Editing a nanobody against a PIN domain nuclease

The target is a PIN domain nuclease from Bacteroidota. Its site is mostly helical, combining nonpolar side chains with charged ones and taking in a short, highly charged loop.

Target sequence: MKYVFIDTNIIVDLIGDRKPFSKYAIEIFTLAESKSLKLFTSSHTLATTYYILKSVMHDKALREVMSSMLEYVTVISVTEDIIRKSFRSKYSDVEDAIQIYCASTIPKMNCIVTRNTKDFKNSEIRALAPDQLLSEL

Starting nanobody (VHH) sequence: QVQLVESGGGLVQAGGTLKLSCAASGSISDASIKAWYRQAPGKQRELVASIYFLGLTAYADSVKGRFTISKDNAENTLYLRMNSLKPEDTAVYYCKAFVFDDDRFEDYWGQGTQVTVSS

A model of the two together, with the target as the first chain:
């Protein structure tokens, strides 16, 4: 079972049904349901996902969908230490640094899955696009 | 342009059943059709039901257990089966779809279908 950290854009693709990418997000979550993957994300990702989707979804429905999605994903808390490391990091995007440092708290983390792999090029944990992850399985 | 077409509305006696459908037509037949809303006279539009990935659903408390949302992905058609209808279910029912492109959402509404439940 591979440990995979999913970035915000994967969850937004899934819940927002962003074509053509939603099919890959659906397959990743299907593999989590069958226990072929173990999915992780950060508490920052969840807050950001809620903020993005509240503009297009009714609030009650959004909260229910996100609560249900948490049955598939283990949430890593963004701690003060992670925030401080992120601000002093050399990564060009602080939010990406937060994700990298969250993923690094799990020793078995295989990869970070994101459509923006270039933004993670200097990460110690390899970054894969959703289709790249699926092609390795 | 997105055109969402609801159908299946009408007049029904209390306790009756209706099945609504919604499909996108034209150049955006692949729009994400995920939710039913309704608006009763003099009231604000409210969410009735929504459906998401892996069959996850959300319902308004007032319809839970009576209404069932479903989707035919092959036909990209959204359904709402309404059982045990009550006069307070009388409203115009709208489907909602959105297209997500380049980190932007554009939402679309159908023109609505009237449901009238007589006592």

The structures here are computed rather than measured, so read every effect on binding as a prediction. Residues are numbered sequentially along each chain, not by an antibody scheme. Each trial edits the parent sequence, meaning the best binder so far, and an edit is carried forward only where stated.

1. Problem: What happens on changing serine 32 to arginine in CDR1? Solution: The variant underperforms in silico. Binder Ser32 rests against target Asp17 and hydrogen-bonds to it, whereas the arginine variant cannot be placed reliably. Despite its complementary charge, arginine may be too long for this spot.

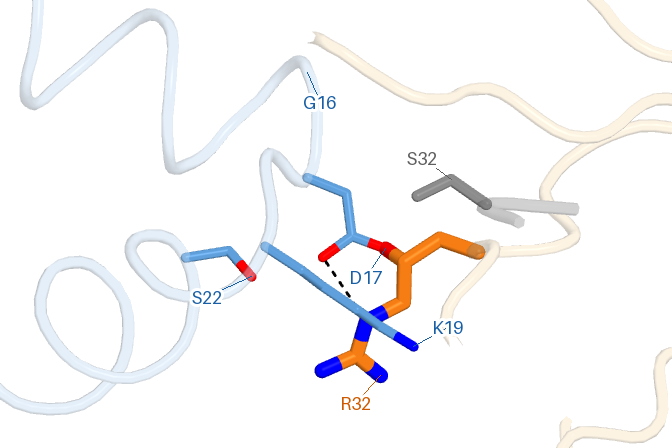
Serine 32 to arginine near target Asp17 and Lys19, with the old side chain gray, the new one orange and target residues blue. Here and below, any dashes link polar atoms that lie close in one sampled model; the text goes by what most predictions agree on, which may be fewer bonds.

2. Problem: How does phenylalanine 100 to glutamine in CDR3 fare? Solution: The modelled interface deteriorates. The binder's ring lies against target Val12 and Arg18, and with glutamine no dependable arrangement emerges. A polar amide is probably a poor substitute for that broad nonpolar surface.

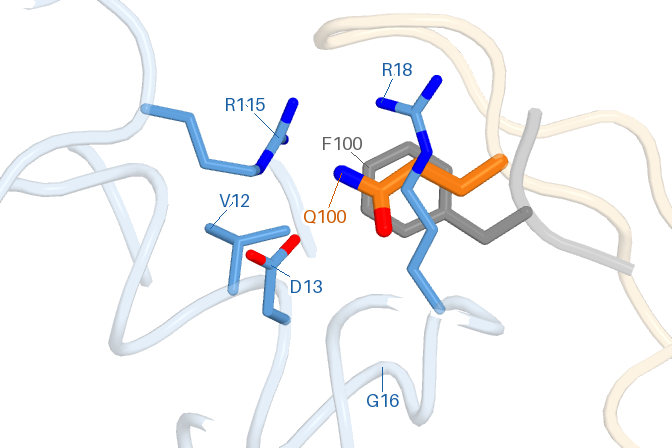
Phenylalanine 100 to glutamine, with target Val12, Gly16 and Arg18.

3. Problem: What follows from tyrosine 52 to phenylalanine in CDR2? Solution: The modelled interface improves greatly, and the edit enters the parent sequence. The ring keeps target Met57 and Val65 and adds Ala61, suggesting that this nonpolar patch prefers it without a hydroxyl. Elsewhere, binder Phe100 gains contact with target Gly16 and a backbone hydrogen bond to Lys19, while binder Asp102 pairs with target Arg115. Binder Lys96 and Phe105 lose their respective contacts with target Val56 and Leu53.

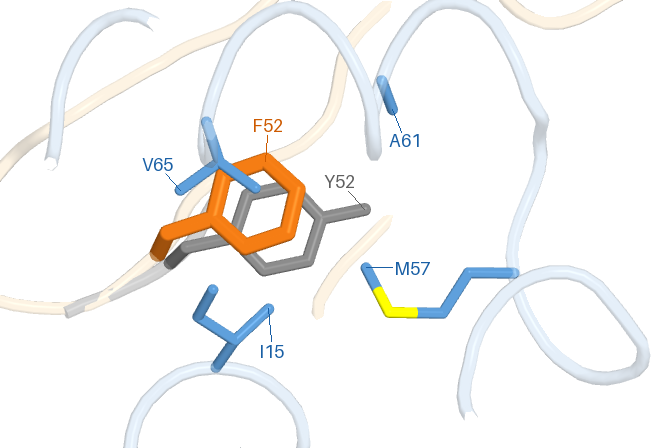
Tyrosine 52 to phenylalanine, with target Met57, Ala61 and Val65.

4. Problem: What does aspartate 102 to tyrosine do in CDR3? Solution: It underperforms the parent sequence in silico. A salt bridge to target Arg115 gives way to a glancing contact with Arg18, and binder Phe100 loses its backbone bond to target Lys19. Negative charge seems more useful here than aromatic bulk.

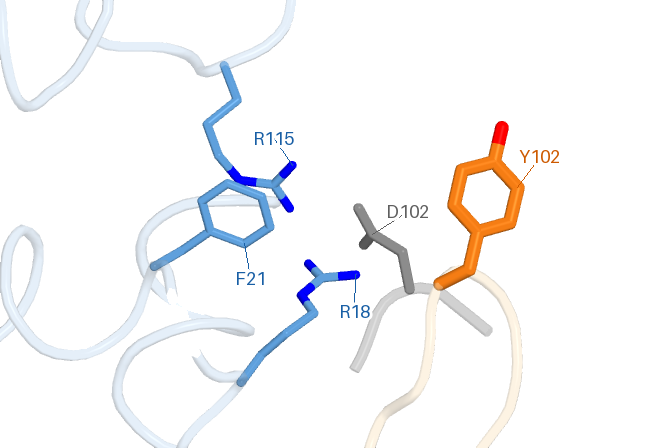
Aspartate 102 to tyrosine, with target Arg18, Phe21 and Arg115.

5. Problem: What is the effect of phenylalanine 100 to leucine in CDR3? Solution: The modelled interface deteriorates. Leucine retains target Gly16 and Arg18 but loses Val12 and the backbone bond to Lys19, although binder Lys96 regains its hydrogen bond to target Val56. Being nonpolar is apparently not enough without the ring's reach.

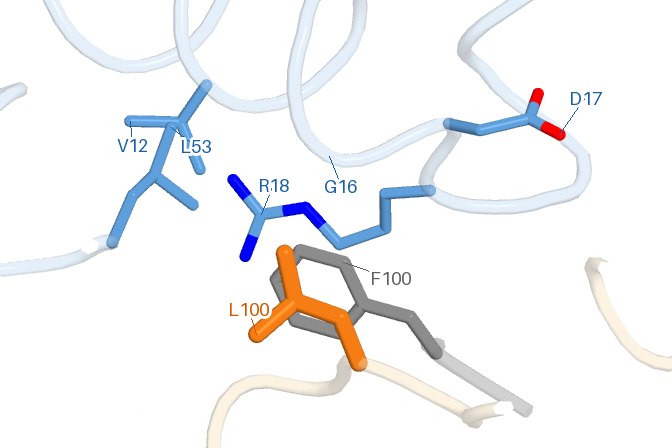
Phenylalanine 100 to leucine, beside target Val12, Gly16 and Arg18.

6. Problem: How does the design respond to phenylalanine 98 to leucine in CDR3? Solution: It outperforms the parent sequence in silico, and the edit is kept. Leucine holds on to target Gly16 and adds Val56. Binder Tyr37 now meets target His58, binder Lys96 bonds to the backbone of target Val56, and binder Phe105 recovers target Leu53. Binder Asp102 leaves target Arg115 for Arg18 and Phe21. The smaller side chain may let its neighbours settle closer.

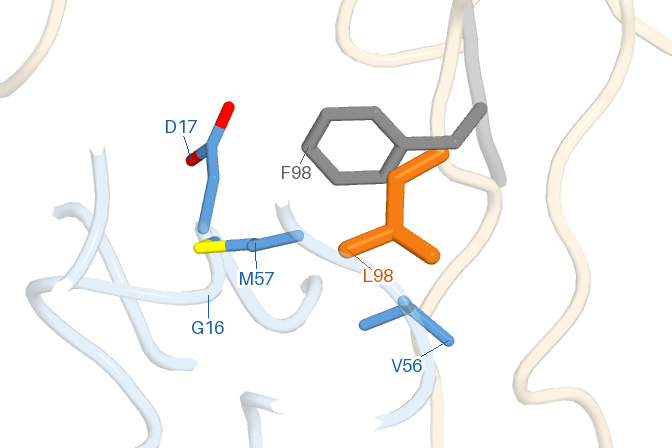
Phenylalanine 98 to leucine, with target Gly16, Val56 and Met57.

7. Problem: With binder Leu98 in place, what comes of aspartate 102 to tyrosine? Solution: The modelled interface deteriorates. Aspartate forms a salt bridge with target Arg18 and leans on Phe21, while tyrosine finds no lasting partner. Nearby packing shifts, and binder Lys34 loses its salt bridge to target Asp17. Both backgrounds thus suggest a preference for the acid.

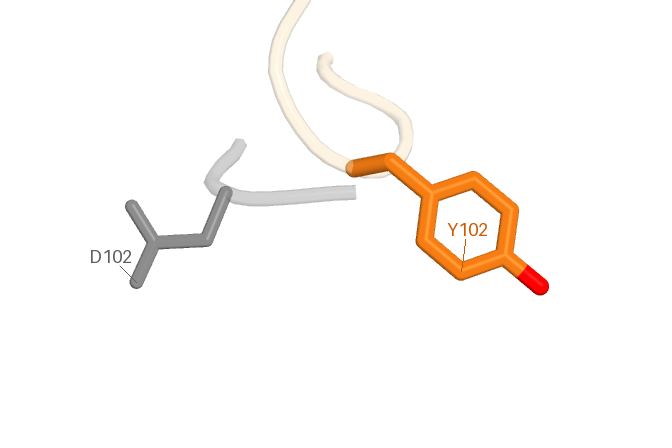
Aspartate 102 to tyrosine, with the old binder overlaid on the new pose and no target residue near enough to draw.

8. Problem: How does aspartate 101 to valine in CDR3 turn out? Solution: In silico, it underperforms. Aspartate only grazes target Arg18 and Lys19, and valine makes no consistent contact. Binder Phe105 picks up target Val12 and Gly16, but binder Phe100 loses both, and binder Lys71 approaches the like-charged target Lys19. The aspartate may help position the loop.

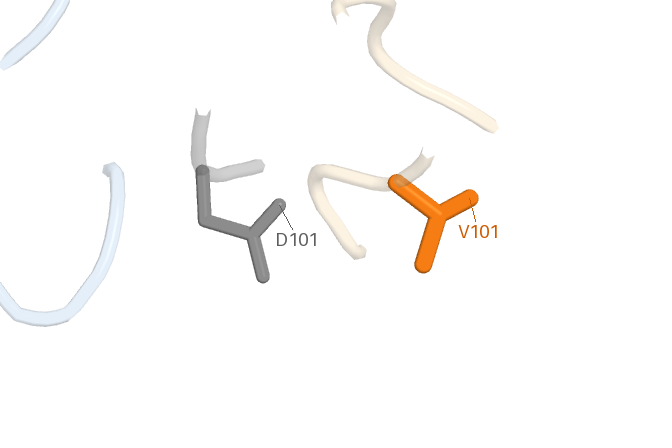
Aspartate 101 to valine, with the old binder superimposed on the new pose and no target residue in drawing range.

9. Problem: What results from isoleucine 33 to valine in CDR1? Solution: The variant underperforms in silico. Valine is one carbon smaller, but neither side chain steadily touches the target, so the contacts do not explain the result.

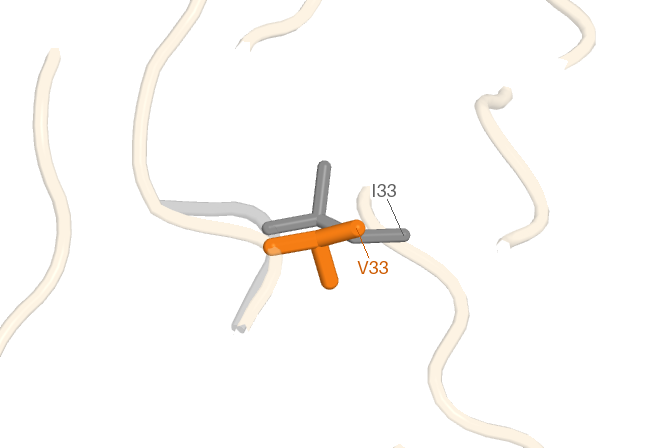
Isoleucine 33 to valine, with no target residue close enough to show.

10. Problem: What about phenylalanine 100 to methionine in CDR3? Solution: The modelled interface deteriorates. Like leucine, methionine keeps target Gly16 and Arg18 while giving up Val12 and the backbone bond to Lys19. Among other shifts, the salt bridge from binder Lys34 to target Asp17 disappears. A flexible chain probably braces the loop less well than a flat ring.

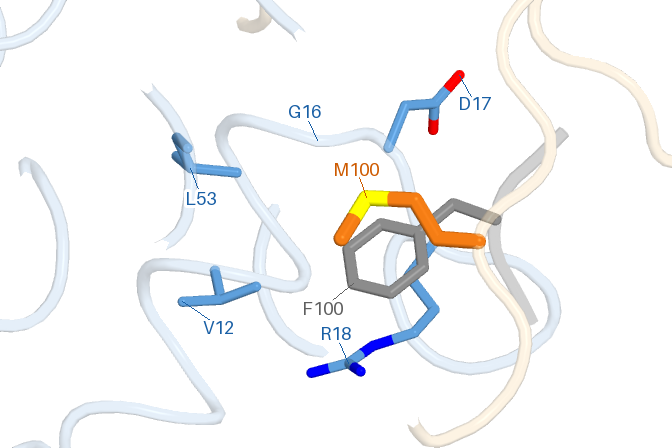
Phenylalanine 100 to methionine, near target Val12, Gly16 and Arg18.

11. Problem: Where does phenylalanine 100 to aspartate lead? Solution: The design underperforms in silico by a wide margin. No trustworthy pose is found, so new contacts cannot be read. Although target Arg18 and Lys19 offer positive charge, a short acid presumably cannot replace the ring's packing against target Val12, Gly16 and Arg18.

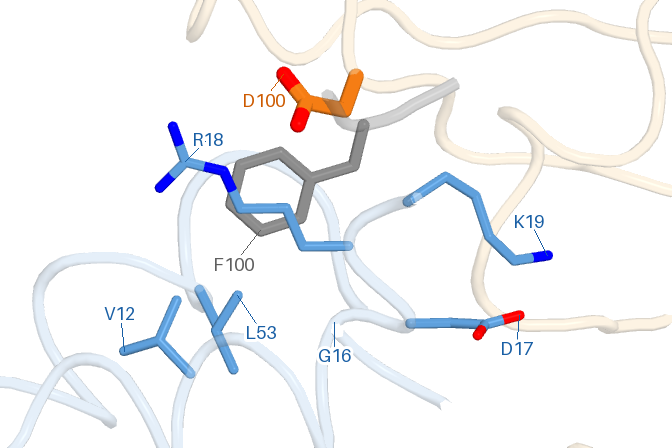
Phenylalanine 100 to aspartate, with the variant overlaid on the earlier design's pose beside target Val12, Arg18 and Lys19.

12. Problem: How does aspartate 101 to tyrosine in CDR3 compare with the parent sequence? Solution: It underperforms in silico. The light touch on target Arg18 and Lys19 is lost, as is the salt bridge from binder Lys34 to target Asp17. As with valine, binder Leu98 leaves target Gly16 and binder Phe100 leaves target Val12, again suggesting an indirect role for aspartate.

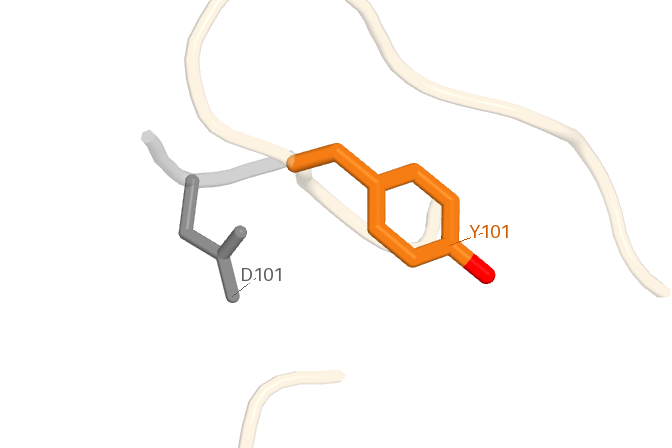
Aspartate 101 to tyrosine, with the old binder laid over the new pose and no target residue near enough to appear.

13. Problem: What happens on reverting phenylalanine 52 to tyrosine in CDR2? Solution: The modelled interface deteriorates sharply. The ring keeps target Met57 and Val65 but loses Ala61, and binder Ala58 parts from target Ala61 and Glu64. This mirrors trial 3 and supports the idea that the hydroxyl fits poorly against this nonpolar patch.

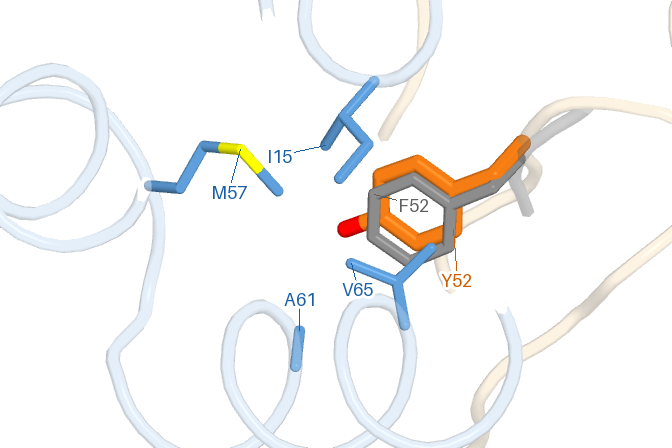
Phenylalanine 52 to tyrosine, beside target Met57, Ala61 and Val65.

14. Problem: What does serine 32 to threonine do in CDR1? Solution: The variant heavily underperforms in silico. Threonine retains a hydroxyl like the one serine offers target Asp17, yet the complex cannot be modelled with confidence. Together with the arginine result, this suggests little room for anything larger than serine.

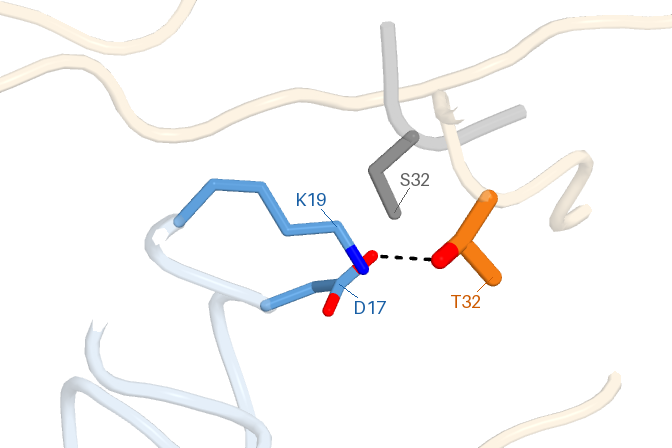
Serine 32 to threonine, with target Asp17 and Lys19.

15. Problem: How does aspartate 30 to glutamate in CDR1 fare? Solution: The modelled interface deteriorates. Either acid merely brushes target Lys19, so direct contacts explain little. Among changes elsewhere, binder Lys34 trades its salt bridge with target Asp17 for a hydrogen bond to the backbone of target Ile15, which may be a poor exchange.

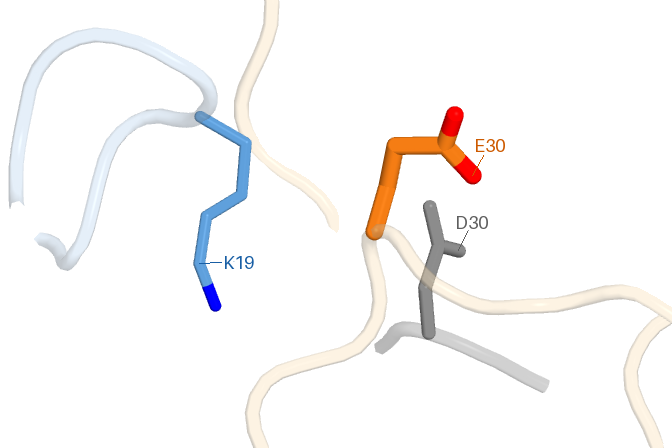
Aspartate 30 to glutamate, next to target Lys19.

16. Problem: What is the outcome of phenylalanine 53 to tyrosine in CDR2? Solution: In silico, it greatly underperforms. Phenylalanine nestles among target Leu14, Ile15, Val65 and Met69. Tyrosine hydrogen-bonds to the target backbone at Val65 and Met69 but no longer packs against Met69, and neighbouring binder Leu54 loses target Phe29. The new bonds probably do not repay the cost of burying a hydroxyl and disturbing the fit.

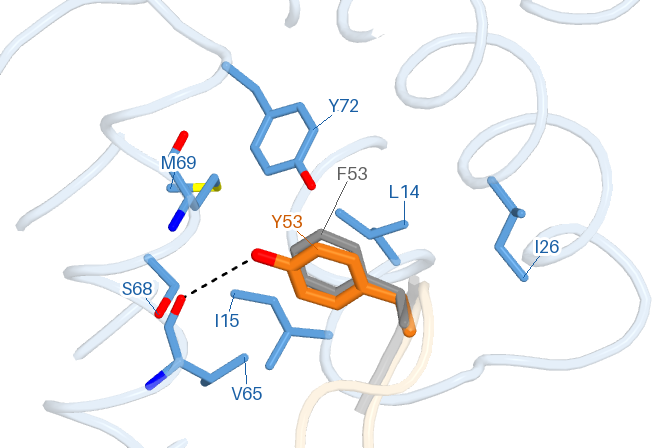
Phenylalanine 53 to tyrosine, among target Leu14, Ile15, Val65 and Met69.

17. Problem: What follows from leucine 54 to lysine in CDR2? Solution: The modelled interface deteriorates markedly. Lysine keeps target Tyr72 and gains a salt bridge to Glu33, but abandons Phe29. Binder Phe53 also loses target Ile15, and binder Lys71 replaces Lys34 as the partner of target Asp17. Nonpolar packing against the aromatic pair appears to be worth more than the new charge pairing.

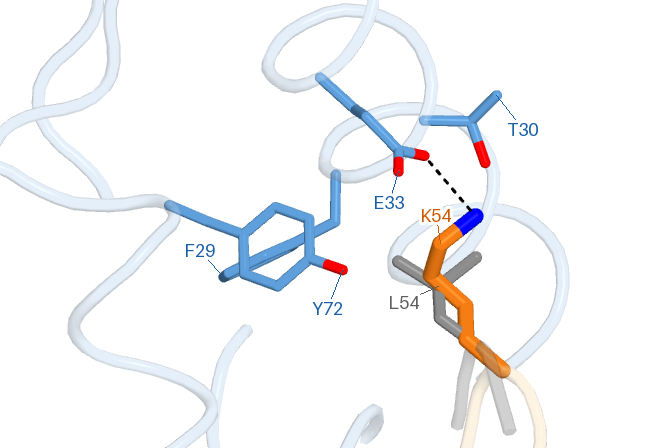
Leucine 54 to lysine, with target Phe29, Glu33 and Tyr72.

The best design is that of trial 6, combining tyrosine 52 to phenylalanine with phenylalanine 98 to leucine. It far outperforms the starting nanobody in silico, and its interface is predicted with confidence.

Final sequence: QVQLVESGGGLVQAGGTLKLSCAASGSISDASIKAWYRQAPGKQRELVASIFFLGLTAYADSVKGRFTISKDNAENTLYLRMNSLKPEDTAVYYCKALVFDDDRFEDYWGQGTQVTVSS

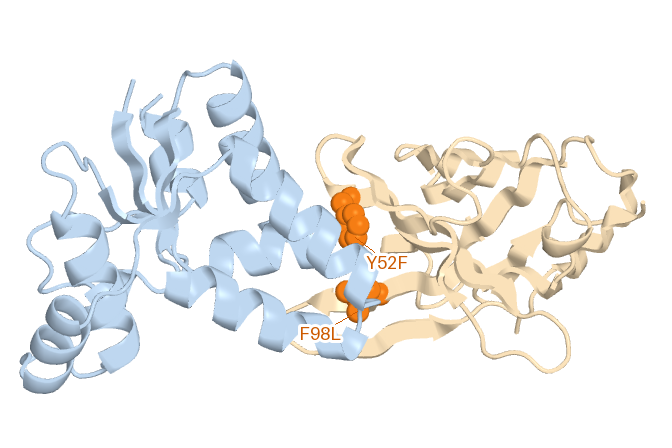
The whole final complex, with the target pale blue, the binder pale orange and the side chains that differ from the start as orange spheres.

Against this target, the predictions favor nonpolar CDR2 side chains on the helices: binder Phe52 on target Met57, Ala61 and Val65, binder Phe53 among target Leu14, Ile15, Val65 and Met69, and binder Leu54 against target Phe29 and Tyr72. In CDR3 they favor leucine over phenylalanine at 98, and a phenylalanine at 100 that spans target Val12, Gly16 and Arg18.

Around the target's charged loop, they favor a small Ser32 and a positive Lys34 on the binder facing target Asp17, and binder Asp102 facing target Arg18. Binder Asp30, Ile33 and Asp101 are preferred to the replacements tried, despite little or no direct contact. The models argue against ring hydroxyls at binder positions 52 and 53, lysine at 54, extra bulk at 32 and removing the ring at 100, even where the edit offers a new hydrogen bond or salt bridge.